Designing an antibody against the FAD assembly factor SdhE

The target is SdhE from Alphaproteobacteria, a small protein that helps attach the flavin cofactor FAD to succinate dehydrogenase. The site considered here spans several helices and their adjoining loops, including the end of the chain.

Target sequence: MTDDLEAARKRLSYRAHHRGTKEMDLILGPFADLFLPGYDATKLARFEAVLDQSDADLLSWVTGQSPLGQGADIELLGEVVAFAHKGLAK

The binder is an antibody Fv, made of a heavy-chain and a light-chain variable domain.

Starting design: VH: QVQLVESGGGVVQPGRSLRLSCAASGFTFSNYPMHWVRQAPGKGLEWVALIFQNGALKYYADSVKGRFTISRDNSKNTVYLQVNTLRAEDTALYYCARLTFDIGTGLINIFEYWGQGTLVTVSS VL: QSVLTQPPSVSAAPGQMVTISCSGSSSNIGRFYVSWYQHLPGTAPKLLIYDNDERPSGIPDRFSGSKSGTSVTLGITGLQTGDEADYYCGTGALPGGFYVFGGGTKLTVL

This is the structural model for those sequences.
């Protein structure tokens, strides 16, 4: 159980850091580094669903080109968007 | 040109309420989170509240949690701040602001656009 | 009691330079890009510096920013009487809230 949970954190962290675009790597990677250690299995599954979204959709939500609530976990996606808007230094 | 115009300030007694409004123009309002920032007399700027594009997520400074409510009407390009149970320390000039975020240009974490502010005075 | 600490005031003569410090922590300045704002009496705050050290269009190069660890510094050279204003640093923050400002620094040009 604990080993399965830590394996899931490592797998999702890898996915967050290895997107198809540099923009999303620079948002999702640092987000995962900060927050995934505190996630339980339920929240890891929710985060996996966010990672399943295309980079184009994620970027459109982060930049404000599309409003939140268009076919995504609004609460968790909103936390990712808020994190991006805090201005993480590169 | 982005414009933000606040209204609804005034003089009120402690324990009373006001609704502040901010009318926005010059951008696609429904695509941006909106913020309130205030400045008490003789004091610095204090971030107050944030509402996301569709109103689903809201964040508040600890100093106003439970007393203030941020809301928006995207059909009217307007963000609101309901300021309830007012205290003397809530006396301030209240600004509406939009945070600019553009990964492509590097304009990140920037309150580039501000209104002129609306004054709330809490006085007995 | 601001999370970000600035000197309450600084002063210098026209033509001189000043620096304004802003000290924070690993949960704010150490993690997020910092902006500087100029607040002239009777106006809205105005962005001077973003991304720690970048100037928006229209801000002269006598305004500069730098970051070292958990502190940032605004530099103003060639001081003019029109530079008299309050100056604020601002950045994202963890945990709680979303954004924090410094307490502000009043610049007086003698």
């Amino acid at each position: 159980m604990t080993d399965d949970l830590e394996a899931a954190r490592k797998r999702l962290s890898y996915r967050a850091h290895h997107r198809g675009t540099k923009e999303m790597d620079l948002i999702l990677g640092p987000f995962a580094d900060l927050f995934l250690p505190g996630y339980d299995a339920t929240k890891l599954a929710r985060f996996e669903a966010v990672l399943d979204q295309s980079d184009a959709d994620l970027l459109s939500w982060v930049t404000g080109q599309s409003p939140l609530g268009q076919g995504a976990d609004i609460e968790l996606l909103g936390e990712v968007v808020a994190f991006a808007h805090k201005g993480l230094a590169k | 040109q982005v414009q933000l115009v606040e209204s609804g300030g005034g003089v009120v007694q402690p324990g009373r309420s006001l609704r502040l409004s901010c009318a926005a123009s010059g951008f696609t309002f429904s695509n941006y989170p909106m913020h309130w920032v205030r400045q008490a007399p003789g004091k610095g700027l204090e971030w107050v509240a944030l509402i996301f594009q569709n109103g689903a997520l809201k964040y508040y400074a600890d100093s106003v949690k439970g007393r203030f409510t941020i809301s928006r009407d995207n059909s009217k390009n307007t963000v609101y701040l309901q300021v309830n149970t007012l205290r003397a320390e809530d006396t301030a000039l209240y600004y509406c602001a939009r945070l600019t975020f553009d990964i492509g240009t590097g304009l990140i974490n920037i309150f580039e656009y501000w209104g002129q502010g609306t004054l709330v005075t809490v006085s007995s | 009691q601001s999370v970000l600490t600035q000197p309450p005031s600084v002063s210098a003569a026209p033509g001189q330079m000043v620096t304004i410090s802003c000290s924070g922590s690993s949960s704010n300045i150490g993690r997020f890009y910092v902006s500087w704002y100029q607040h002239l009496p009777g106006t809205a705050p105005k962005l001077l510096i973003y991304d720690n050290d970048e100037r928006p269009s229209g801000i002269p190069d006598r305004f500069s920013g730098s970051k070292s660890g958990t502190s940032v510094t605004l530099g103003i050279t060639g001081l003019q009487t029109g530079d008299e204003a309050d100056y604020y640093c601002g950045t994202g923050a963890l945990p709680g809230g979303f954004y924090v400002f410094g307490g502000g620094t009043k610049l007086t040009v003698l």

All structures and binding effects described here are computed predictions, and none is an experimental measurement. Residues are numbered sequentially along each chain. Each variant is compared with its parent sequence, the best design up to that point.

Variant 1. Heavy-chain serine 30, in CDR-H1, changes to asparagine. The starting design has no reliably modelled position on SdhE, so the serine's contacts are unknown. Our calculations indicate that the substitution is roughly neutral toward complex formation, and it is not kept. The asparagine makes no consistent contact with the target, which may be why exchanging these small polar residues matters so little.

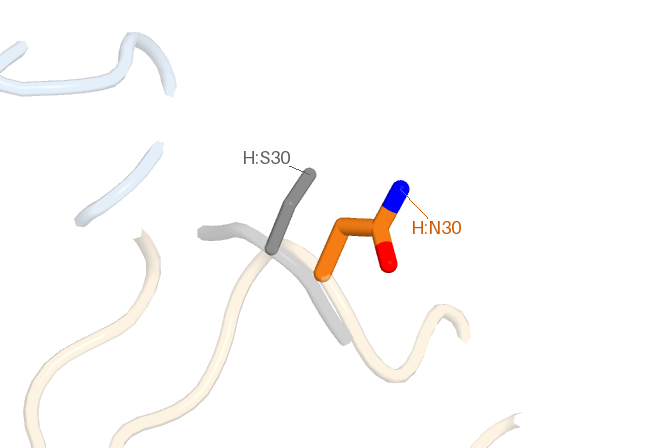
Heavy-chain serine 30 to asparagine, with the old side chain in gray and the new one in orange; target residues are blue in close-ups, but none is near enough to appear here. In every panel, a dashed line is a polar contact in that particular model; the description keeps to bonds found in a majority of the models.

Variant 2. Light-chain phenylalanine 98, in CDR-L3, changes to histidine, a smaller and more polar ring. The phenylalanine's partners are likewise unknown at this stage. This variant is predicted to bind less avidly than the parent sequence and is dropped. Its placement on the target remains uncertain, so no particular contact explains the decline.

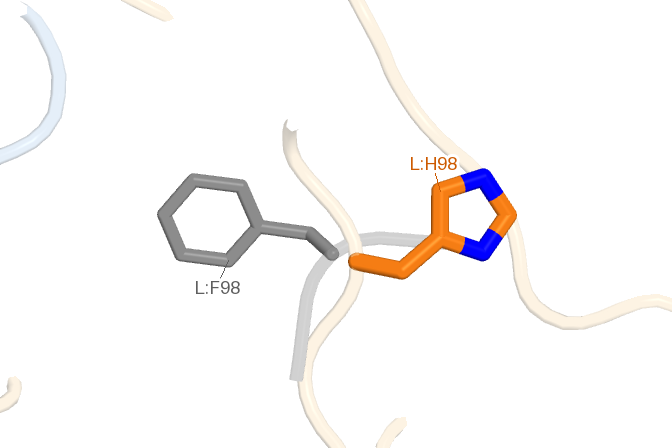
Light-chain phenylalanine 98 to histidine, with the old binder laid onto the new pose and no target residue close enough to draw.

Variant 3. The same light-chain phenylalanine 98 changes to alanine, which trims the side chain to a methyl group. Predicted binding goes down, and the parent sequence stays. No dependable complex emerges, although losing a broad nonpolar surface is a plausible cost.

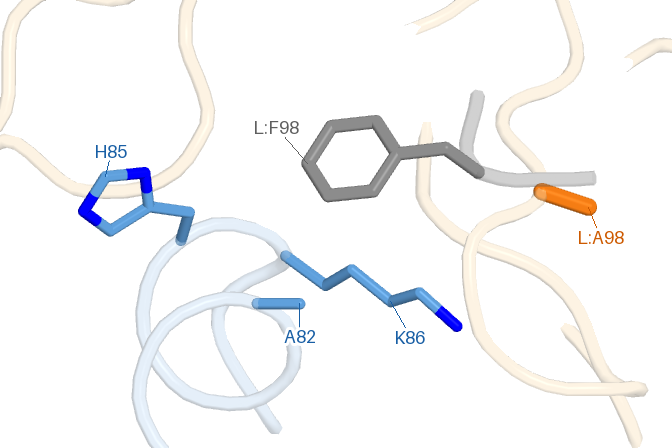
Light-chain phenylalanine 98 to alanine, beside target Ala82, His85 and Lys86.

Variant 4. Light-chain phenylalanine 98 changes to asparagine, putting a polar amide in place of the ring. Our calculations indicate that this disfavors complex formation, again without a clear binding geometry, so phenylalanine is retained. Histidine, alanine and asparagine are all smaller and less hydrophobic than phenylalanine, which suggests that the position benefits from a large nonpolar side chain.

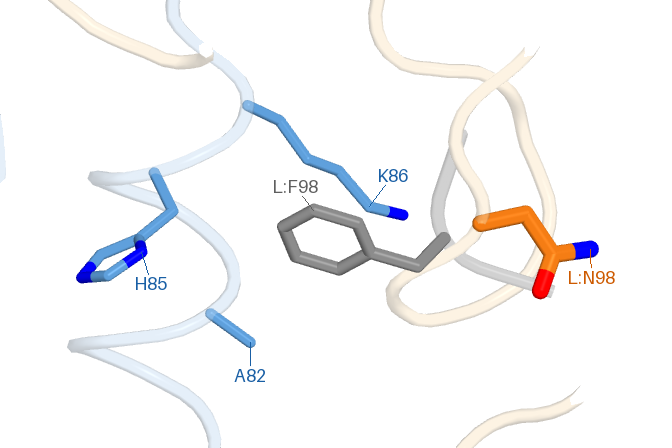
Light-chain phenylalanine 98 to asparagine, beside target Ala82, His85 and Lys86.

Variant 5. Heavy-chain phenylalanine 101, a CDR-H3 residue whose contacts are also unresolved, changes to glutamine. The variant is expected to bind less avidly than the parent sequence and is set aside. It cannot be placed reliably on SdhE, so we can only infer that a flexible, polar side chain is a poor stand-in for this ring.

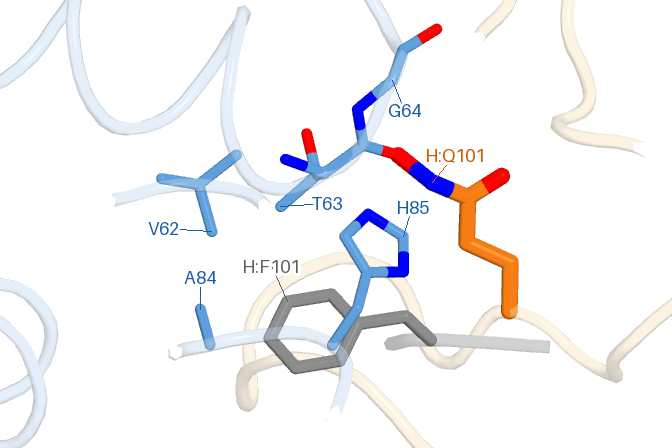
Heavy-chain phenylalanine 101 to glutamine, with target Val62, Thr63, Gly64, Ala84 and His85.

Variant 6. Light-chain tyrosine 33, in CDR-L1, changes to methionine. The tyrosine has no established contacts. Predicted binding goes up, and this variant becomes the parent sequence. The complex is now well defined: the methionine rests against target Gly87 and Ala89, and its backbone forms a hydrogen bond with the backbone of Gly87. Tyrosine has the same backbone groups, so the gain may come from a slimmer, more flexible side chain letting the target's terminal loop approach.

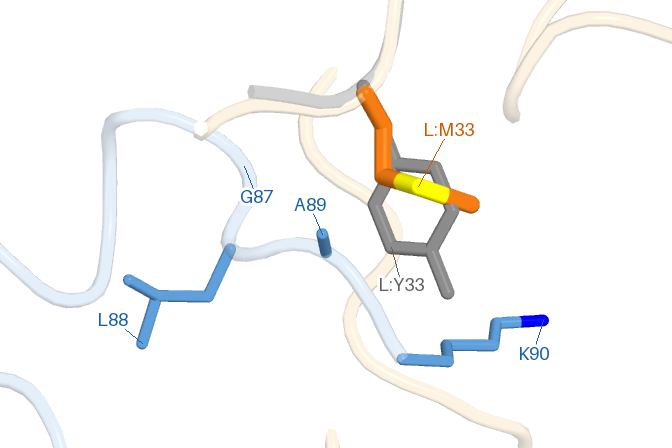
Light-chain tyrosine 33 to methionine, with target Gly87, Leu88, Ala89 and Lys90.

Variant 7. Light-chain alanine 93, in CDR-L3, changes to glycine. The alanine's backbone makes a hydrogen bond to target Lys86. Our calculations indicate that the substitution disfavors complex formation, so alanine stays. The antibody no longer settles into a reliable position. Glycine could in principle make the same bond, but its extra flexibility may leave the loop less well arranged to do so.

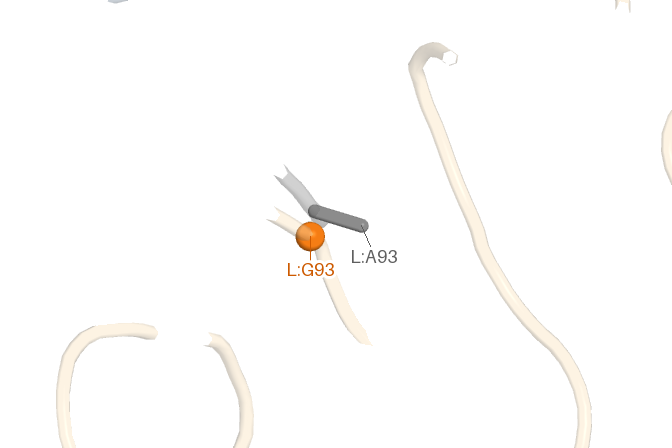
Light-chain alanine 93 to glycine, with no target residue close enough to draw.

Variant 8. Heavy-chain leucine 57, in CDR-H2, changes to histidine. The leucine lies against Ile74 and Gly78 on a target helix. This variant is predicted to bind far less avidly than the parent sequence and is discarded. Its contacts cannot be assigned with confidence, but a polar, rigid ring is probably a poor match for that nonpolar patch.

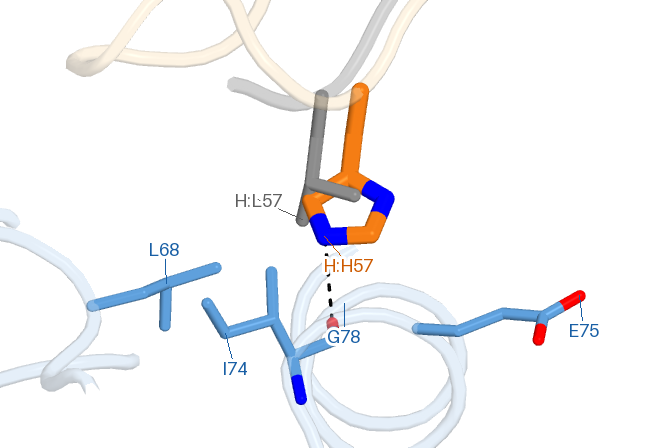
Heavy-chain leucine 57 to histidine, with target Leu68, Ile74, Glu75 and Gly78.

Variant 9. Light-chain glycine 97, in CDR-L3, changes to tryptophan. The glycine only grazes target Lys86. Predicted binding drops sharply, and the parent sequence is unchanged. The modelled complex becomes uncertain, possibly because the bulky indole crowds the neighboring target helix or distorts the antibody loop.

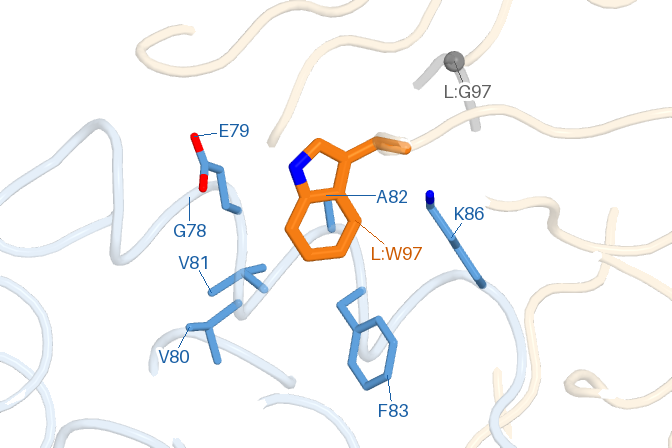
Light-chain glycine 97 to tryptophan, laid onto the earlier design's pose, with target Gly78 through Phe83 and Lys86.

Variant 10. Heavy-chain asparagine 109, in CDR-H3, changes to serine. The asparagine touches target His85, Lys86 and Gly87. Our calculations indicate that the substitution strongly favors complex formation, and it joins light-chain Met33 in the parent sequence. The serine stays against His85 and forms a hydrogen bond to its backbone, while heavy-chain Leu107 gains contact with target Leu26. Hydrogen bonds are lost between heavy-chain Asn54 and target Leu68, and between light-chain Arg31 and target Ala89. The shorter side chain may seat CDR-H3 well enough to outweigh those losses.

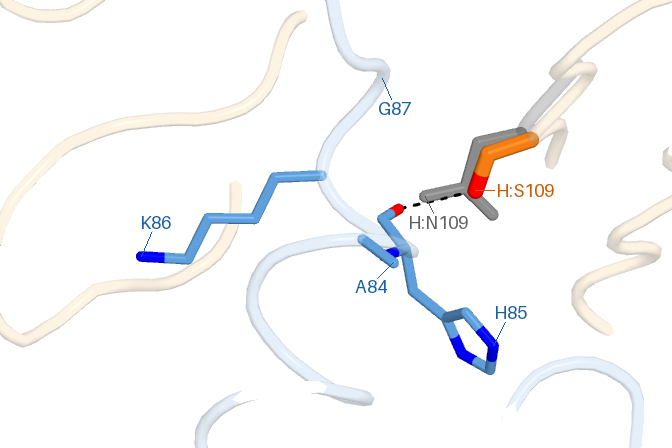
Heavy-chain asparagine 109 to serine, with target Ala84, His85, Lys86 and Gly87.

Variant 11. Heavy-chain phenylalanine 52, in CDR-H2, changes to leucine. The ring sits on target Val81 and Ala82. The variant is expected to bind about as well as the parent sequence and is not carried forward. Leucine touches target Gly78 instead, about a turn along the same helix, so one nonpolar contact seems to compensate for another.

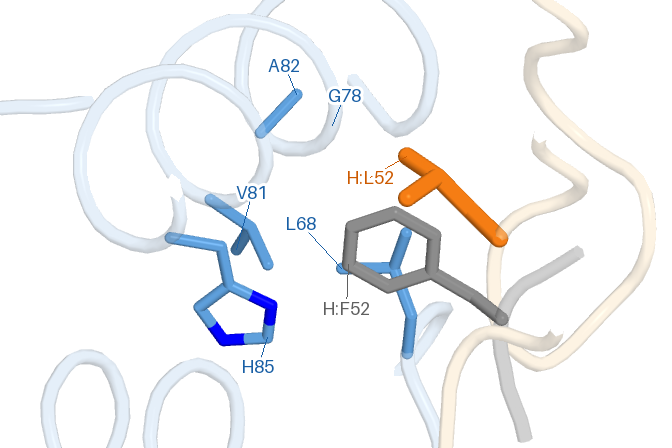
Heavy-chain phenylalanine 52 to leucine, with target Leu68, Gly78, Val81, Ala82 and His85.

Variant 12. Heavy-chain proline 33, in CDR-H1, changes to leucine. The proline leans on target His85. Predicted binding goes up, and the substitution enters the parent sequence. Leucine also contacts His85, and the differences appear elsewhere: heavy-chain Phe52 gains target Leu68 and loses Ala82, while heavy-chain Leu107 reaches target Leu88. A larger side chain on a less constrained backbone may let the surrounding loops fit more closely.

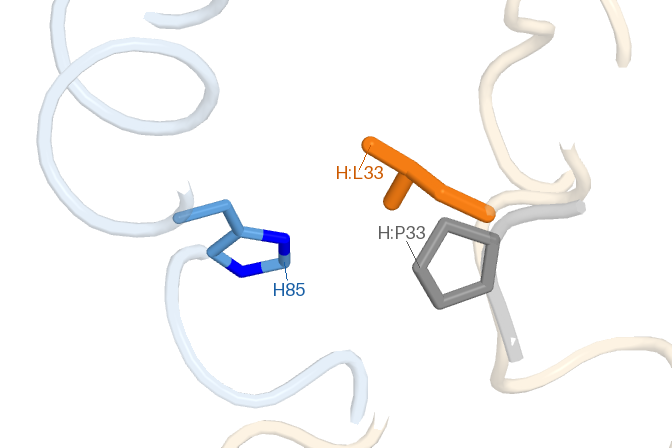
Heavy-chain proline 33 to leucine, beside target His85.

Variant 13. Light-chain phenylalanine 32, in CDR-L1, changes to histidine. The phenylalanine nestles among target Phe83, Lys86, Gly87 and Leu88. Our calculations indicate that the substitution strongly disfavors complex formation, and it is rejected. No trustworthy binding geometry remains. Histidine probably covers this largely hydrophobic surface less well, and burying its nitrogen atoms without hydrogen-bond partners would be costly.

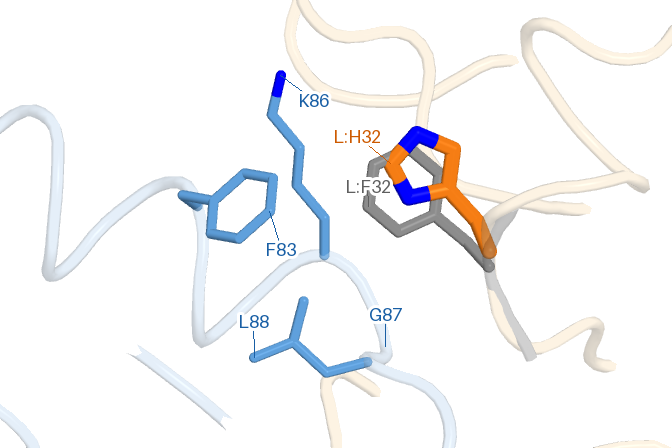
Light-chain phenylalanine 32 to histidine, laid onto the earlier design's pose, with target Phe83, Lys86, Gly87 and Leu88.

Variant 14. Light-chain glycine 97, still just brushing target Lys86, changes to asparagine. This variant is predicted to bind about as well as the parent sequence, which keeps its glycine. The asparagine makes the same marginal contact. Its tolerance here suggests that tryptophan's problem is bulk, since glycine itself appears dispensable.

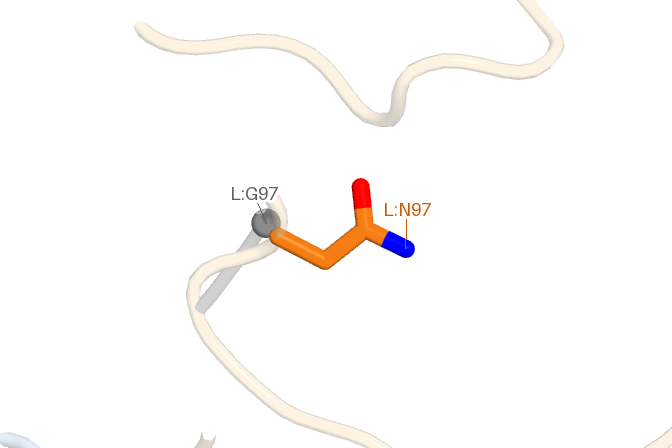
Light-chain glycine 97 to asparagine, with no target residue close enough to draw.

Variant 15. Heavy-chain phenylalanine 52, now touching target Leu68, Gly78 and Val81, changes to tryptophan. Predicted binding falls steeply, so phenylalanine stays. Tryptophan keeps those partners and adds target Ala82, but light-chain Phe98 loses its own contact with Ala82. The larger ring may therefore gain surface by disturbing the light chain's fit, a problem the smaller leucine would avoid.

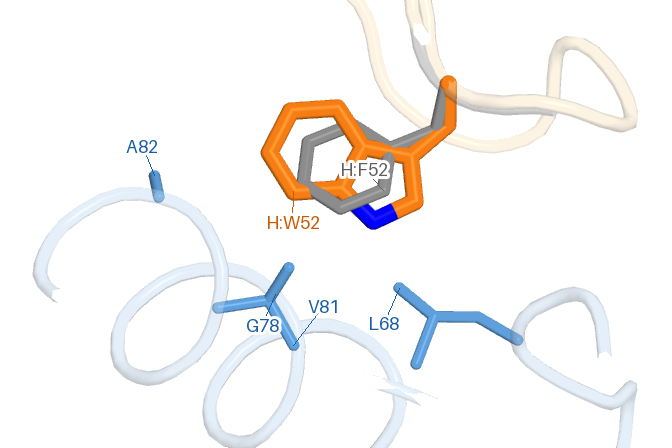
Heavy-chain phenylalanine 52 to tryptophan, with target Leu68, Gly78, Val81 and Ala82.

The best design overall is variant 12, which combines light-chain tyrosine 33 to methionine, heavy-chain asparagine 109 to serine and heavy-chain proline 33 to leucine. It has a confidently modelled interface and is predicted to bind far better than the starting design.

Final design: VH: QVQLVESGGGVVQPGRSLRLSCAASGFTFSNYLMHWVRQAPGKGLEWVALIFQNGALKYYADSVKGRFTISRDNSKNTVYLQVNTLRAEDTALYYCARLTFDIGTGLISIFEYWGQGTLVTVSS VL: QSVLTQPPSVSAAPGQMVTISCSGSSSNIGRFMVSWYQHLPGTAPKLLIYDNDERPSGIPDRFSGSKSGTSVTLGITGLQTGDEADYYCGTGALPGGFYVFGGGTKLTVL

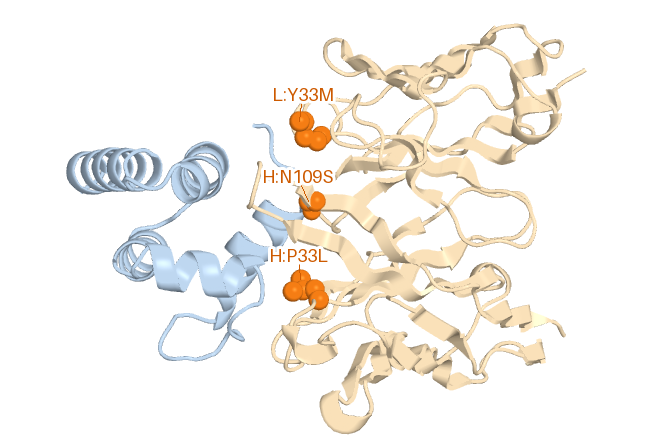
The whole final complex, with the target in pale blue, the binder in pale orange and the side chains that differ from the start as orange spheres.

The predictions favor a binder that surrounds SdhE's last helix with nonpolar side chains. Heavy-chain Leu33, Leu99 and Phe101 and light-chain Phe98 gather around target His85, while light-chain Phe32 covers target Phe83 and Leu88. Heavy-chain Leu57 extends this surface to target Ile74, and heavy-chain Leu107 to target Leu26 and Ile27. Heavy-chain position 52 appears to suit either phenylalanine or leucine.

They also favor close hydrogen bonding near the end of the target chain. A small serine at heavy-chain position 109 reaches the backbone of target His85, and a flexible methionine at light-chain position 33 accompanies backbone pairing with target Gly87. The backbones of light-chain Gly92 and Ala93 hold target Lys86, and light-chain Asp51 forms a salt bridge with target Lys90.

The changes to avoid, according to the predictions, are smaller or more polar replacements for light-chain Phe32 and Phe98 or heavy-chain Phe101, histidine at heavy-chain position 57, glycine at light-chain position 93, and the bulk of tryptophan at heavy-chain position 52 or light-chain position 97.